Target, a NUDIX hydrolase from Eubacteriales: MVHVWIRNSKGEYLISQRSANRPTYPLMWECVGGSVVKGEDSLLGAIREAKEEVGVDLMPENGQVLFTKTRKIIEGKIFNDIMDVWLFEYDGEVDLGNATTDEVAQVAWMDRKQIKELFDADMFVDTLEYFFTEVDKKC

Starting design, a 78-residue minibinder: QSLREYLVELTRALRRARRRGPPEEALDALIFALKLVRRVRRGEISRREARRELRRRYGRARQYRELYEAARRFIAAQ

The two are predicted to dock like this:
Amino acid sequence: MVHVWIRNSKGEYLISQRSANRPTYPLMWECVGGSVVKGEDSLLGAIREAKEEVGVDLMPENGQVLFTKTRKIIEGKIFNDIMDVWLFEYDGEVDLGNATTDEVAQVAWMDRKQIKELFDADMFVDTLEYFFTEVDKKC
Amino acid sequence: QSLREYLVELTRALRRARRRGPPEEALDALIFALKLVRRVRRGEISRREARRELRRRYGRARQYRELYEAARRFIAAQ
């Protein structure tokens, strides 16, 4: 499992809006994320998810794991699920037409204040609240 | 019309506004509208008051007319 935060040199983060047809959190805003597939490490999973969801080609040398979170699975699934939270620096163009899914309605570069306003309006995926303490430590 | 359908319209209007003008200004307009929705949901202001504030800030902004109209309808549906 990965969460992938993509930041530009202006201190803005690439945030994606879930498509209206998503079964969970339709039209909510979030970072890139998903499951790592079998035979894939966390770095490769982060890069693959970014390409699939937002059409961005991340470079391995521009990424770092900020922290790793172990989650308990309540309903009888895997007892400990591991999530790496990545931060990548990226200043390139974003063309959602390069994404390989239609699960993202649009993307936007957002600073901390804009992200906070979306949280306050219940339009940001609530499991990502750690952003303010663990991802965007310096404004 | 359901709240989801209004939100779809708002999303489409945002995409179009971002293509026409500075995309950061269009995003700011959306965020302003969502702050008004939050205040309506909390009972801090009425739907009428929220639409009046939206009109005061964006009612004459021709570059955001579609976004403004979608936001106004979204607020009214709260």

The site spans the target's strand residues Q17, L27, W29 and A105 to M110, a helical stretch from Q114 to A121, and loop residues A20, P26, D122 and M123. The binder meets it with two helices. Helix 1 runs from the target's A20 and P26 to Q106 and V107, while helix 2 lies against M110, the helical stretch and M123. None of these binders has been made or assayed, so every structure and every effect on binding is a computed prediction.

## Variant 1: position 15

R15Q, in the binder's first helix, is predicted to improve binding greatly. The arginine only rests against the target's Q106. Glutamine keeps that contact and adds a hydrogen bond to the backbone of target A105, probably because its shorter side chain places an amide at a suitable distance from the strand. This becomes the best design so far.

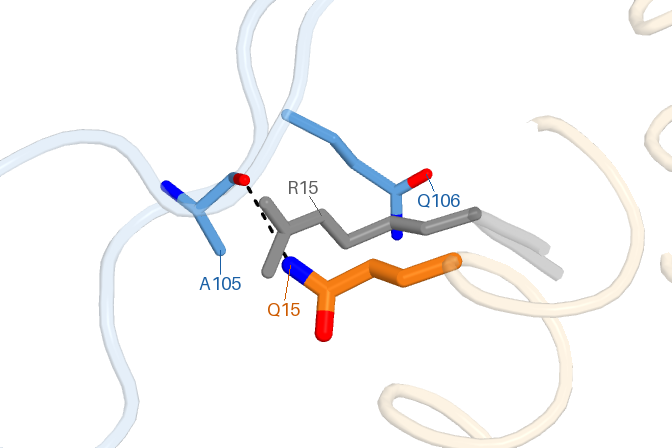
R15Q beside target A105 and Q106, with the old side chain in gray, the new one in orange and target residues in blue. The close-ups each come from a single predicted structure, whose polar contacts are dashed; only those that persist from model to model count as bonds in the text.

## Variant 2: positions 30 and 38

L30Y and R38K, both in helix 2, together bring another large predicted improvement in binding. L30 has no lasting contact with the target, whereas tyrosine lies against target W29 and hydrogen-bonds to it and to Q17. An aromatic ring with a hydroxyl suits a patch that is partly hydrophobic and partly polar.

R38 touches target D120 and bonds to its backbone. Lysine instead lies along A121 and D122, forming a salt bridge with the latter. The binder's R42 picks up the D120 backbone bond, and its I31 gains contact with target L118. The credit cannot be divided between the two changes, and both are carried forward.

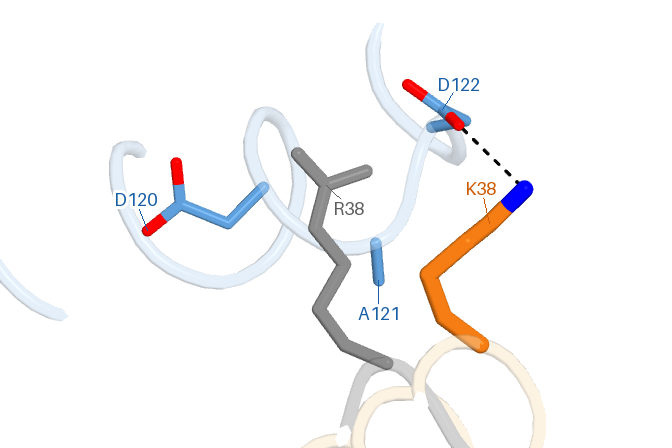
R38K with target D120, A121 and D122.

## Variant 3: positions 4, 18 and 38

With R4Y, R18L and K38R, the binder is predicted to bind much more weakly than the best design so far. Y4 preserves the arginine's contacts with target A20 and P26 and also reaches target L27. R38 turns from D122 back to D120. The clearest loss is at binder position 18, where arginine hydrogen-bonds to target Q106 and the V107 backbone. Leucine has no polar group to do this and only grazes them, which may explain much of the decline. The changes are dropped.

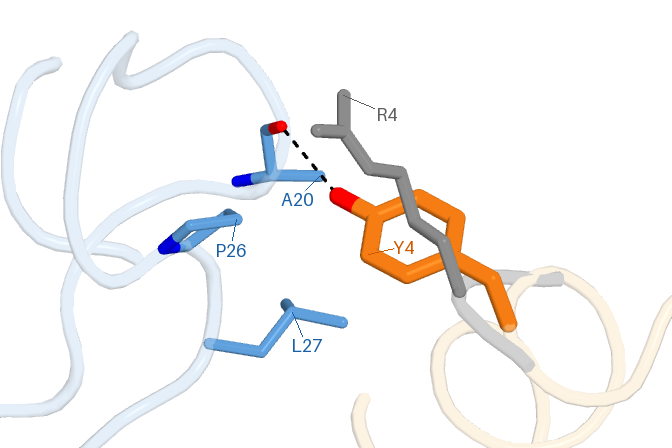
R4Y with target A20, P26 and L27.

## Variant 4: positions 30 and 31

Y30M with I31N is predicted to impair binding severely. The variant cannot be placed reliably on the target, so its new contacts are unknown. Methionine lacks the ring and hydroxyl that Y30 presents to target W29 and Q17. Asparagine puts a polar amide where I31 nestles among target Q114, E117 and L118. Either could be costly, and neither is kept.

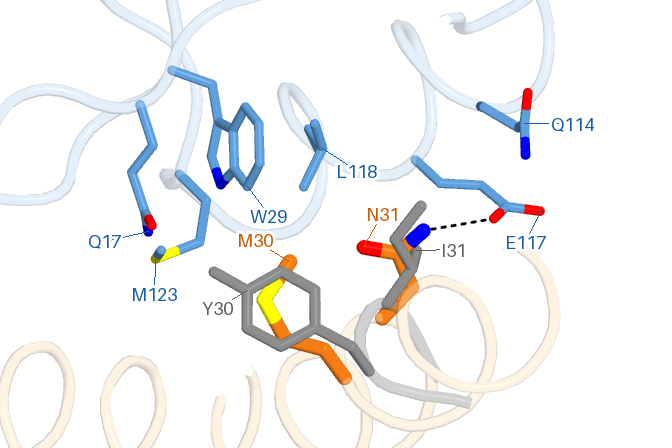
I31N and Y30M with target Q17, W29, Q114, E117 and L118.

## Variant 5: positions 4, 30 and 35

Combining R4F, Y30Q and K35P is predicted to weaken binding sharply, and the binding arrangement is again uncertain. Phenylalanine has no side-chain donor to replace R4's bond to the target's A20 backbone, and glutamine removes the ring facing target W29. Proline gives up K35's salt bridge with target E117 and, lacking a backbone NH, may also distort helix 2. All three are discarded.

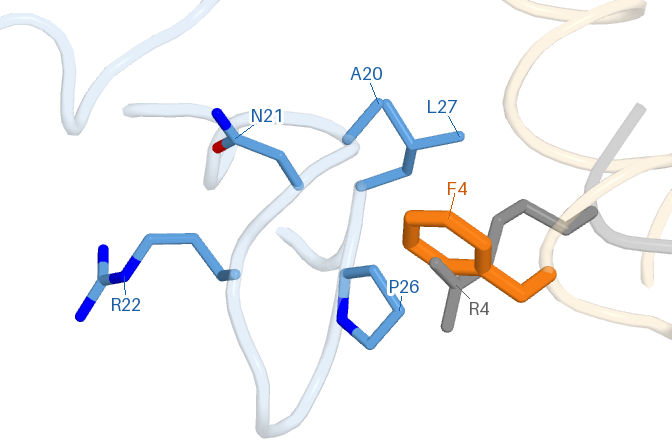
R4F with target A20, P26 and L27.

## Variant 6: positions 31 and 34

The pair I31N and L34I is predicted to bind far more weakly, with no dependable model of the complex. I31N again removes a hydrophobic side chain from beside target L118. L34 normally touches target M123, and although isoleucine is just as hydrophobic, it branches closer to the backbone and may fit differently. I31N is shared with variant 4, which makes it a suspect without proving it responsible. Y30, I31 and L34 all stay in the best design so far.

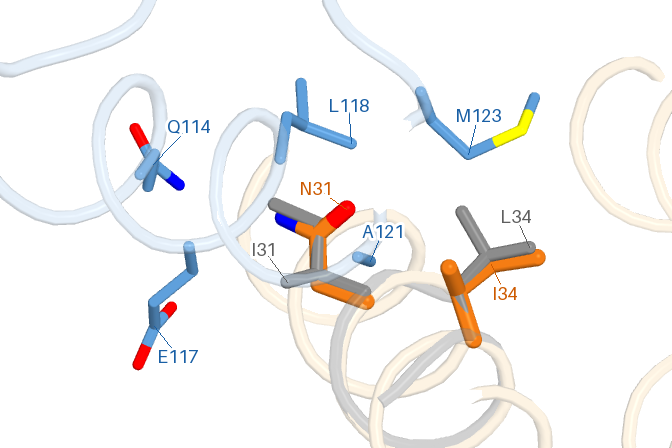
I31N and L34I, overlaid on the earlier design's pose, with target Q114, E117, L118 and M123.

## Variant 7: position 15

Q15H alone is predicted to impair binding. Histidine loses the bond to the target's A105 backbone and only brushes Q106. Its rigid ring apparently cannot put a polar atom where the flexible glutamine does. Elsewhere, the bond to the target's D120 backbone passes from binder R42 to K38. Glutamine is retained.

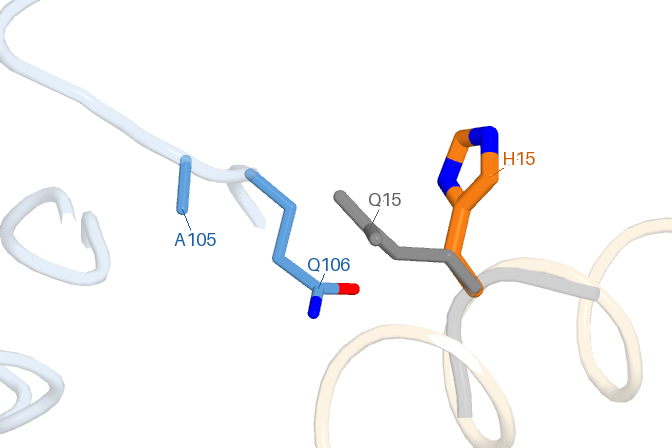
Q15H with target A105 and Q106.

## Variant 8: positions 15, 27 and 42

A binder carrying Q15V, L27Q and R42E is predicted to bind more weakly. Valine still touches target Q106, but its side chain cannot bond to A105. At binder position 27, glutamine trades hydrophobic contact with target M110 for hydrogen bonds to Q114 and the W109 backbone. R42E gives up the D120 backbone bond and turns a salt bridge with target D122 into a close approach of like charges. The new bonds seem insufficient to offset these costs, and the set is dropped.

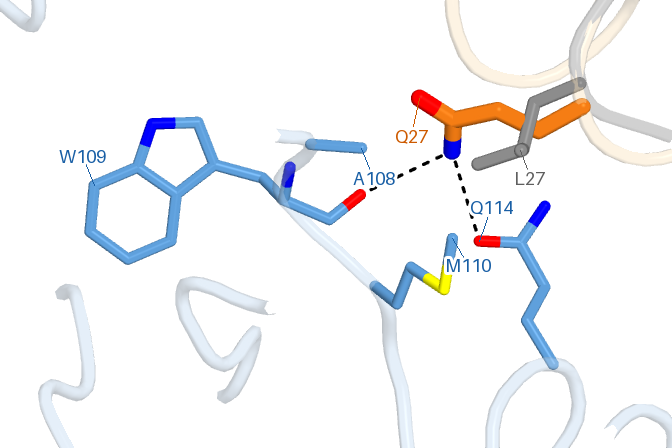
L27Q with target W109, M110 and Q114.

## Variant 9: positions 18, 34 and 42

R18N, L34V and R42L are together predicted to impair binding heavily. Each shortens a side chain. Asparagine, though polar, seems too short to make R18's bonds to target Q106 and V107. Valine scarcely reaches target M123, and L42 loses the arginine's hold on target D120 and D122. Binder K38 also sits less closely against D122. With losses on both helices, no single change can be blamed, and none is kept.

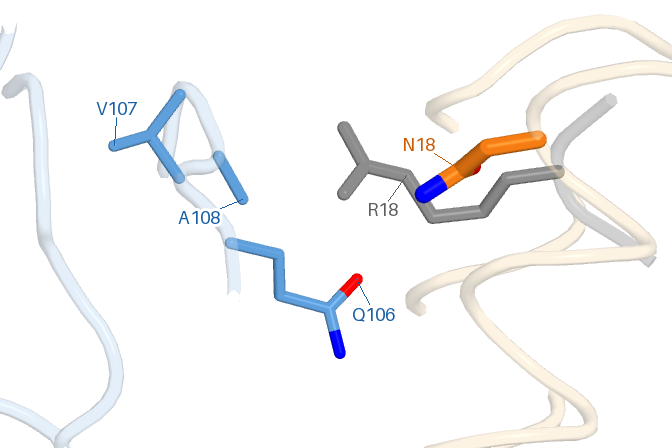
R18N with target Q106, V107 and A108.

## Variant 10: positions 4, 18 and 38

Predicted binding is much weaker with R4F, R18I and K38R. F4 lies against target A20, P26 and L27 but loses the backbone hydrogen bond. R38 keeps a salt bridge with target D122 and takes over the D120 backbone bond from binder R42. I18 hardly meets target Q106 and loses R18's hydrogen bonds. That loss recurs in variants 3 and 9, suggesting that position 18 needs both length and hydrogen-bond donors. The changes are set aside.

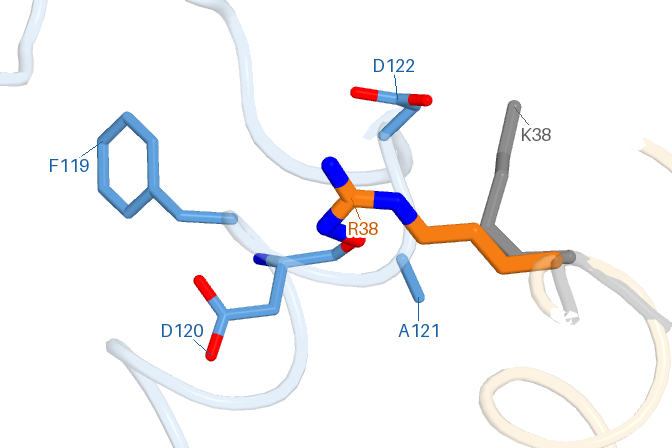
K38R with target D120, A121 and D122.

## Variant 11: position 7

L7H is predicted to leave binding essentially unchanged. Histidine rests against target M123 just as leucine does, so this helix 1 position appears to tolerate a more polar side chain of similar bulk. With nothing gained, leucine stays.

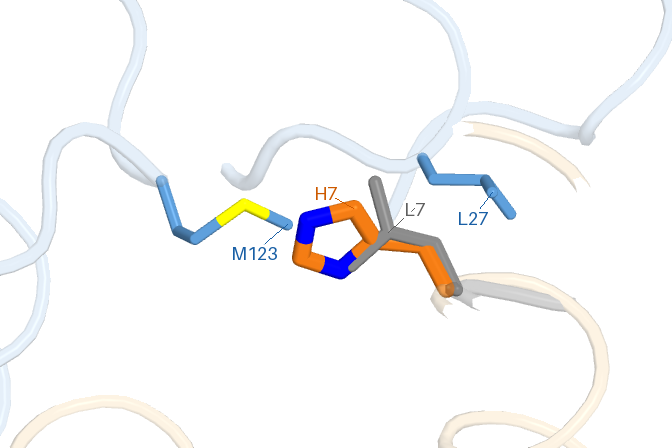
L7H with target L27 and M123.

## Variant 12: positions 3, 11 and 24

With L3R, T11S and E24S, the binder is predicted to bind more tightly. Neither L3 nor E24 holds a steady contact beforehand. R3 only skims target M123, but S24, in helix 2, hydrogen-bonds to target Q114 through both backbone and side chain. Removing the glutamate may also help near this acidic part of the target.

S11 keeps the threonine's bond to target Q17, loses its contact with target L27 and adds a backbone hydrogen bond to Q106. The binder's V8, L14 and R18 gain contacts with target L27, W29 and A108, respectively, while K35 sits less snugly against E117 and R42 loses its D120 bond. The new bonds to Q114 are a plausible source of the gain, though no change is isolated. All three enter the best design so far.

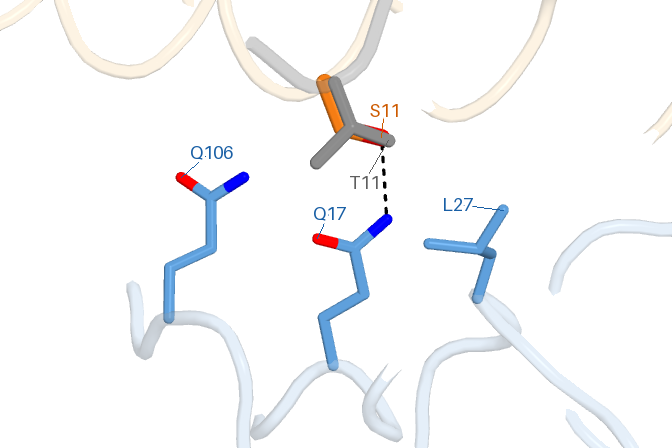
T11S with target Q17, L27 and Q106.

## Variant 13: position 27

The binder change L27F is predicted to impair binding. Phenylalanine keeps leucine's contacts with target M110 and Q114 and extends to W29 and L118. However, binder S24 and D28 both lose their hydrogen bonds to Q114. The larger ring probably disturbs this polar network, so touching more of the target need not pay. Leucine remains.

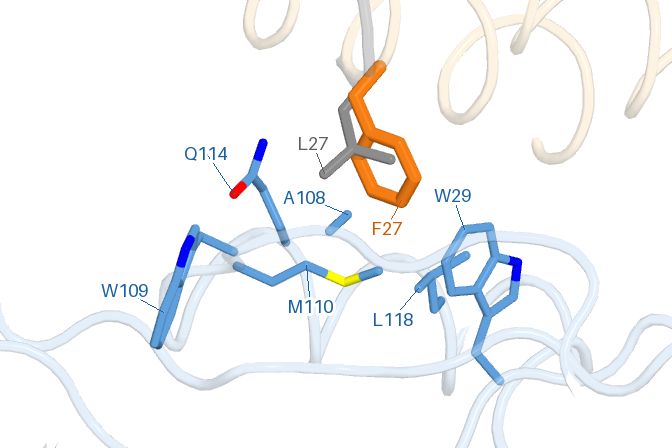
Binder L27F with target W29, M110, Q114 and L118.

## Variant 14: positions 11, 31 and 34

S11N, I31N and L34W are predicted to bind far more weakly as a set, and yield no trustworthy placement. N11 is bulkier than the serine that bonds to target Q17 and Q106, N31 again puts a polar group by L118, and W34 may crowd M123. These explanations are tentative, and the variant is dropped.

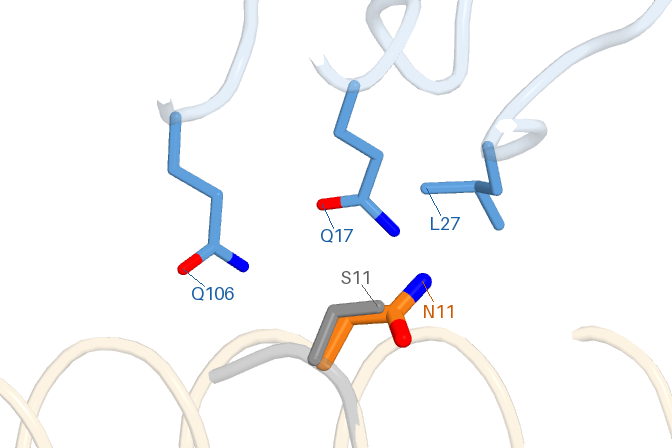
S11N, overlaid on the earlier design's pose, with target Q17, L27 and Q106.

## Variant 15: position 34

L34K by itself is predicted to impair binding drastically, leaving the complex without a reliable structure. Leucine supplies a hydrophobic contact with target M123, and lysine would bring a charge into that spot, probably at a high cost in lost hydration. As a lone change, it directly shows how sensitive this position is. L34 is kept.

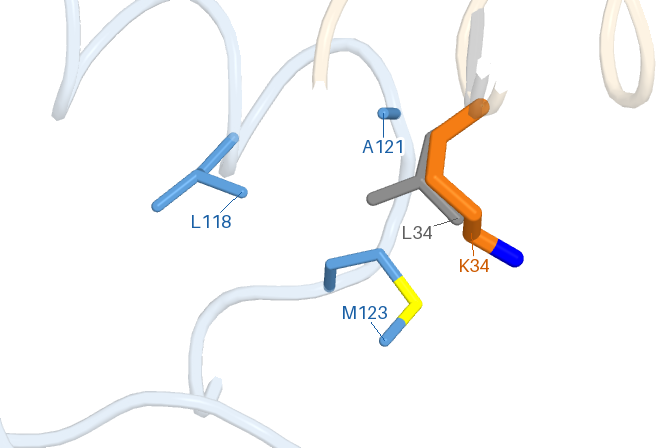
L34K with target L118, A121 and M123.

## Variant 16: positions 30, 31 and 35

Y30F, I31R and K35S together give much weaker predicted binding and no well-defined complex. Phenylalanine keeps the ring but lacks the hydroxyl for bonding to target W29. Arginine puts a long, charged side chain in I31's place beside target L118, and serine cannot form K35's salt bridge with E117. Their separate effects are unknown, and none is adopted.

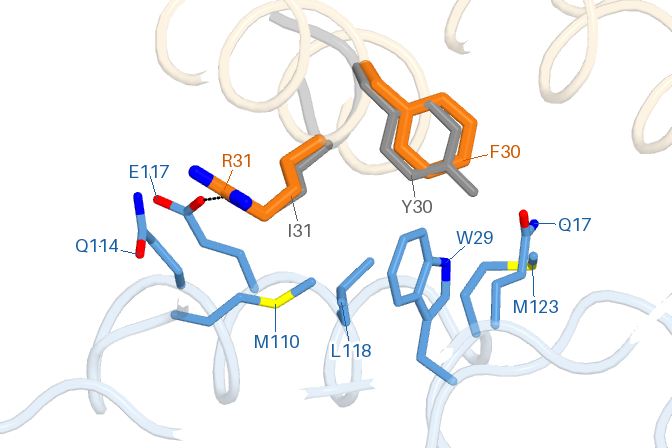
I31R and Y30F with target Q17, W29, Q114, E117 and L118.

## What this target wants

The best design overall is variant 12, which carries L3R, T11S, R15Q, E24S, L30Y and R38K. It is predicted to bind far more tightly than the starting design, with a confidently modelled interface.

Final sequence: QSRREYLVELSRALQRARRRGPPSEALDAYIFALKLVKRVRRGEISRREARRELRRRYGRARQYRELYEAARRFIAAQ

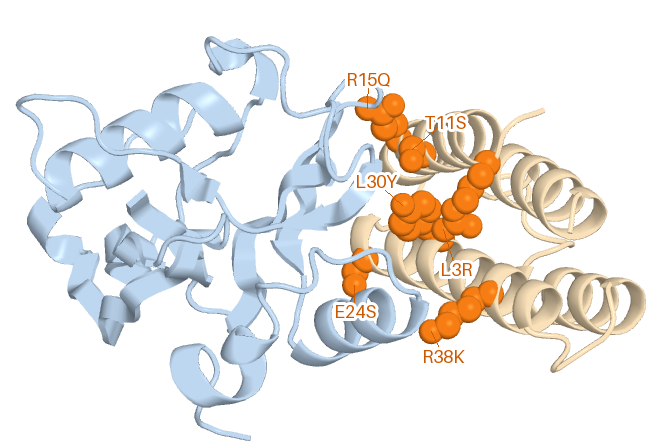
The final complex, with the target in pale blue, the binder in pale orange and side chains that differ from the start as orange spheres.

Along binder helix 1, the predictions favor polar side chains of suitable reach: glutamine at 15 for the target's A105 backbone, arginine at 18 for Q106 and V107, and a small hydroxyl at 11 for Q17. Position 7 accepts leucine or histidine.

On helix 2, they favor hydrophobic contacts from binder L27, I31 and L34 to target M110, L118 and M123, with tyrosine at 30 against W29. Around these, binder S24 and D28 bond to target Q114, and lysines at 35 and 38 pair with E117 and D122. The evidence is most direct at positions 15, 27 and 34, where single changes shift the outcome. The other preferences are inferred from contacts and grouped changes.

The predictions argue against a charge at 34, polar replacements at 31, shorter side chains at 18, an acid facing target D122, and extra bulk at 27 that costs the hydrogen bonds to Q114.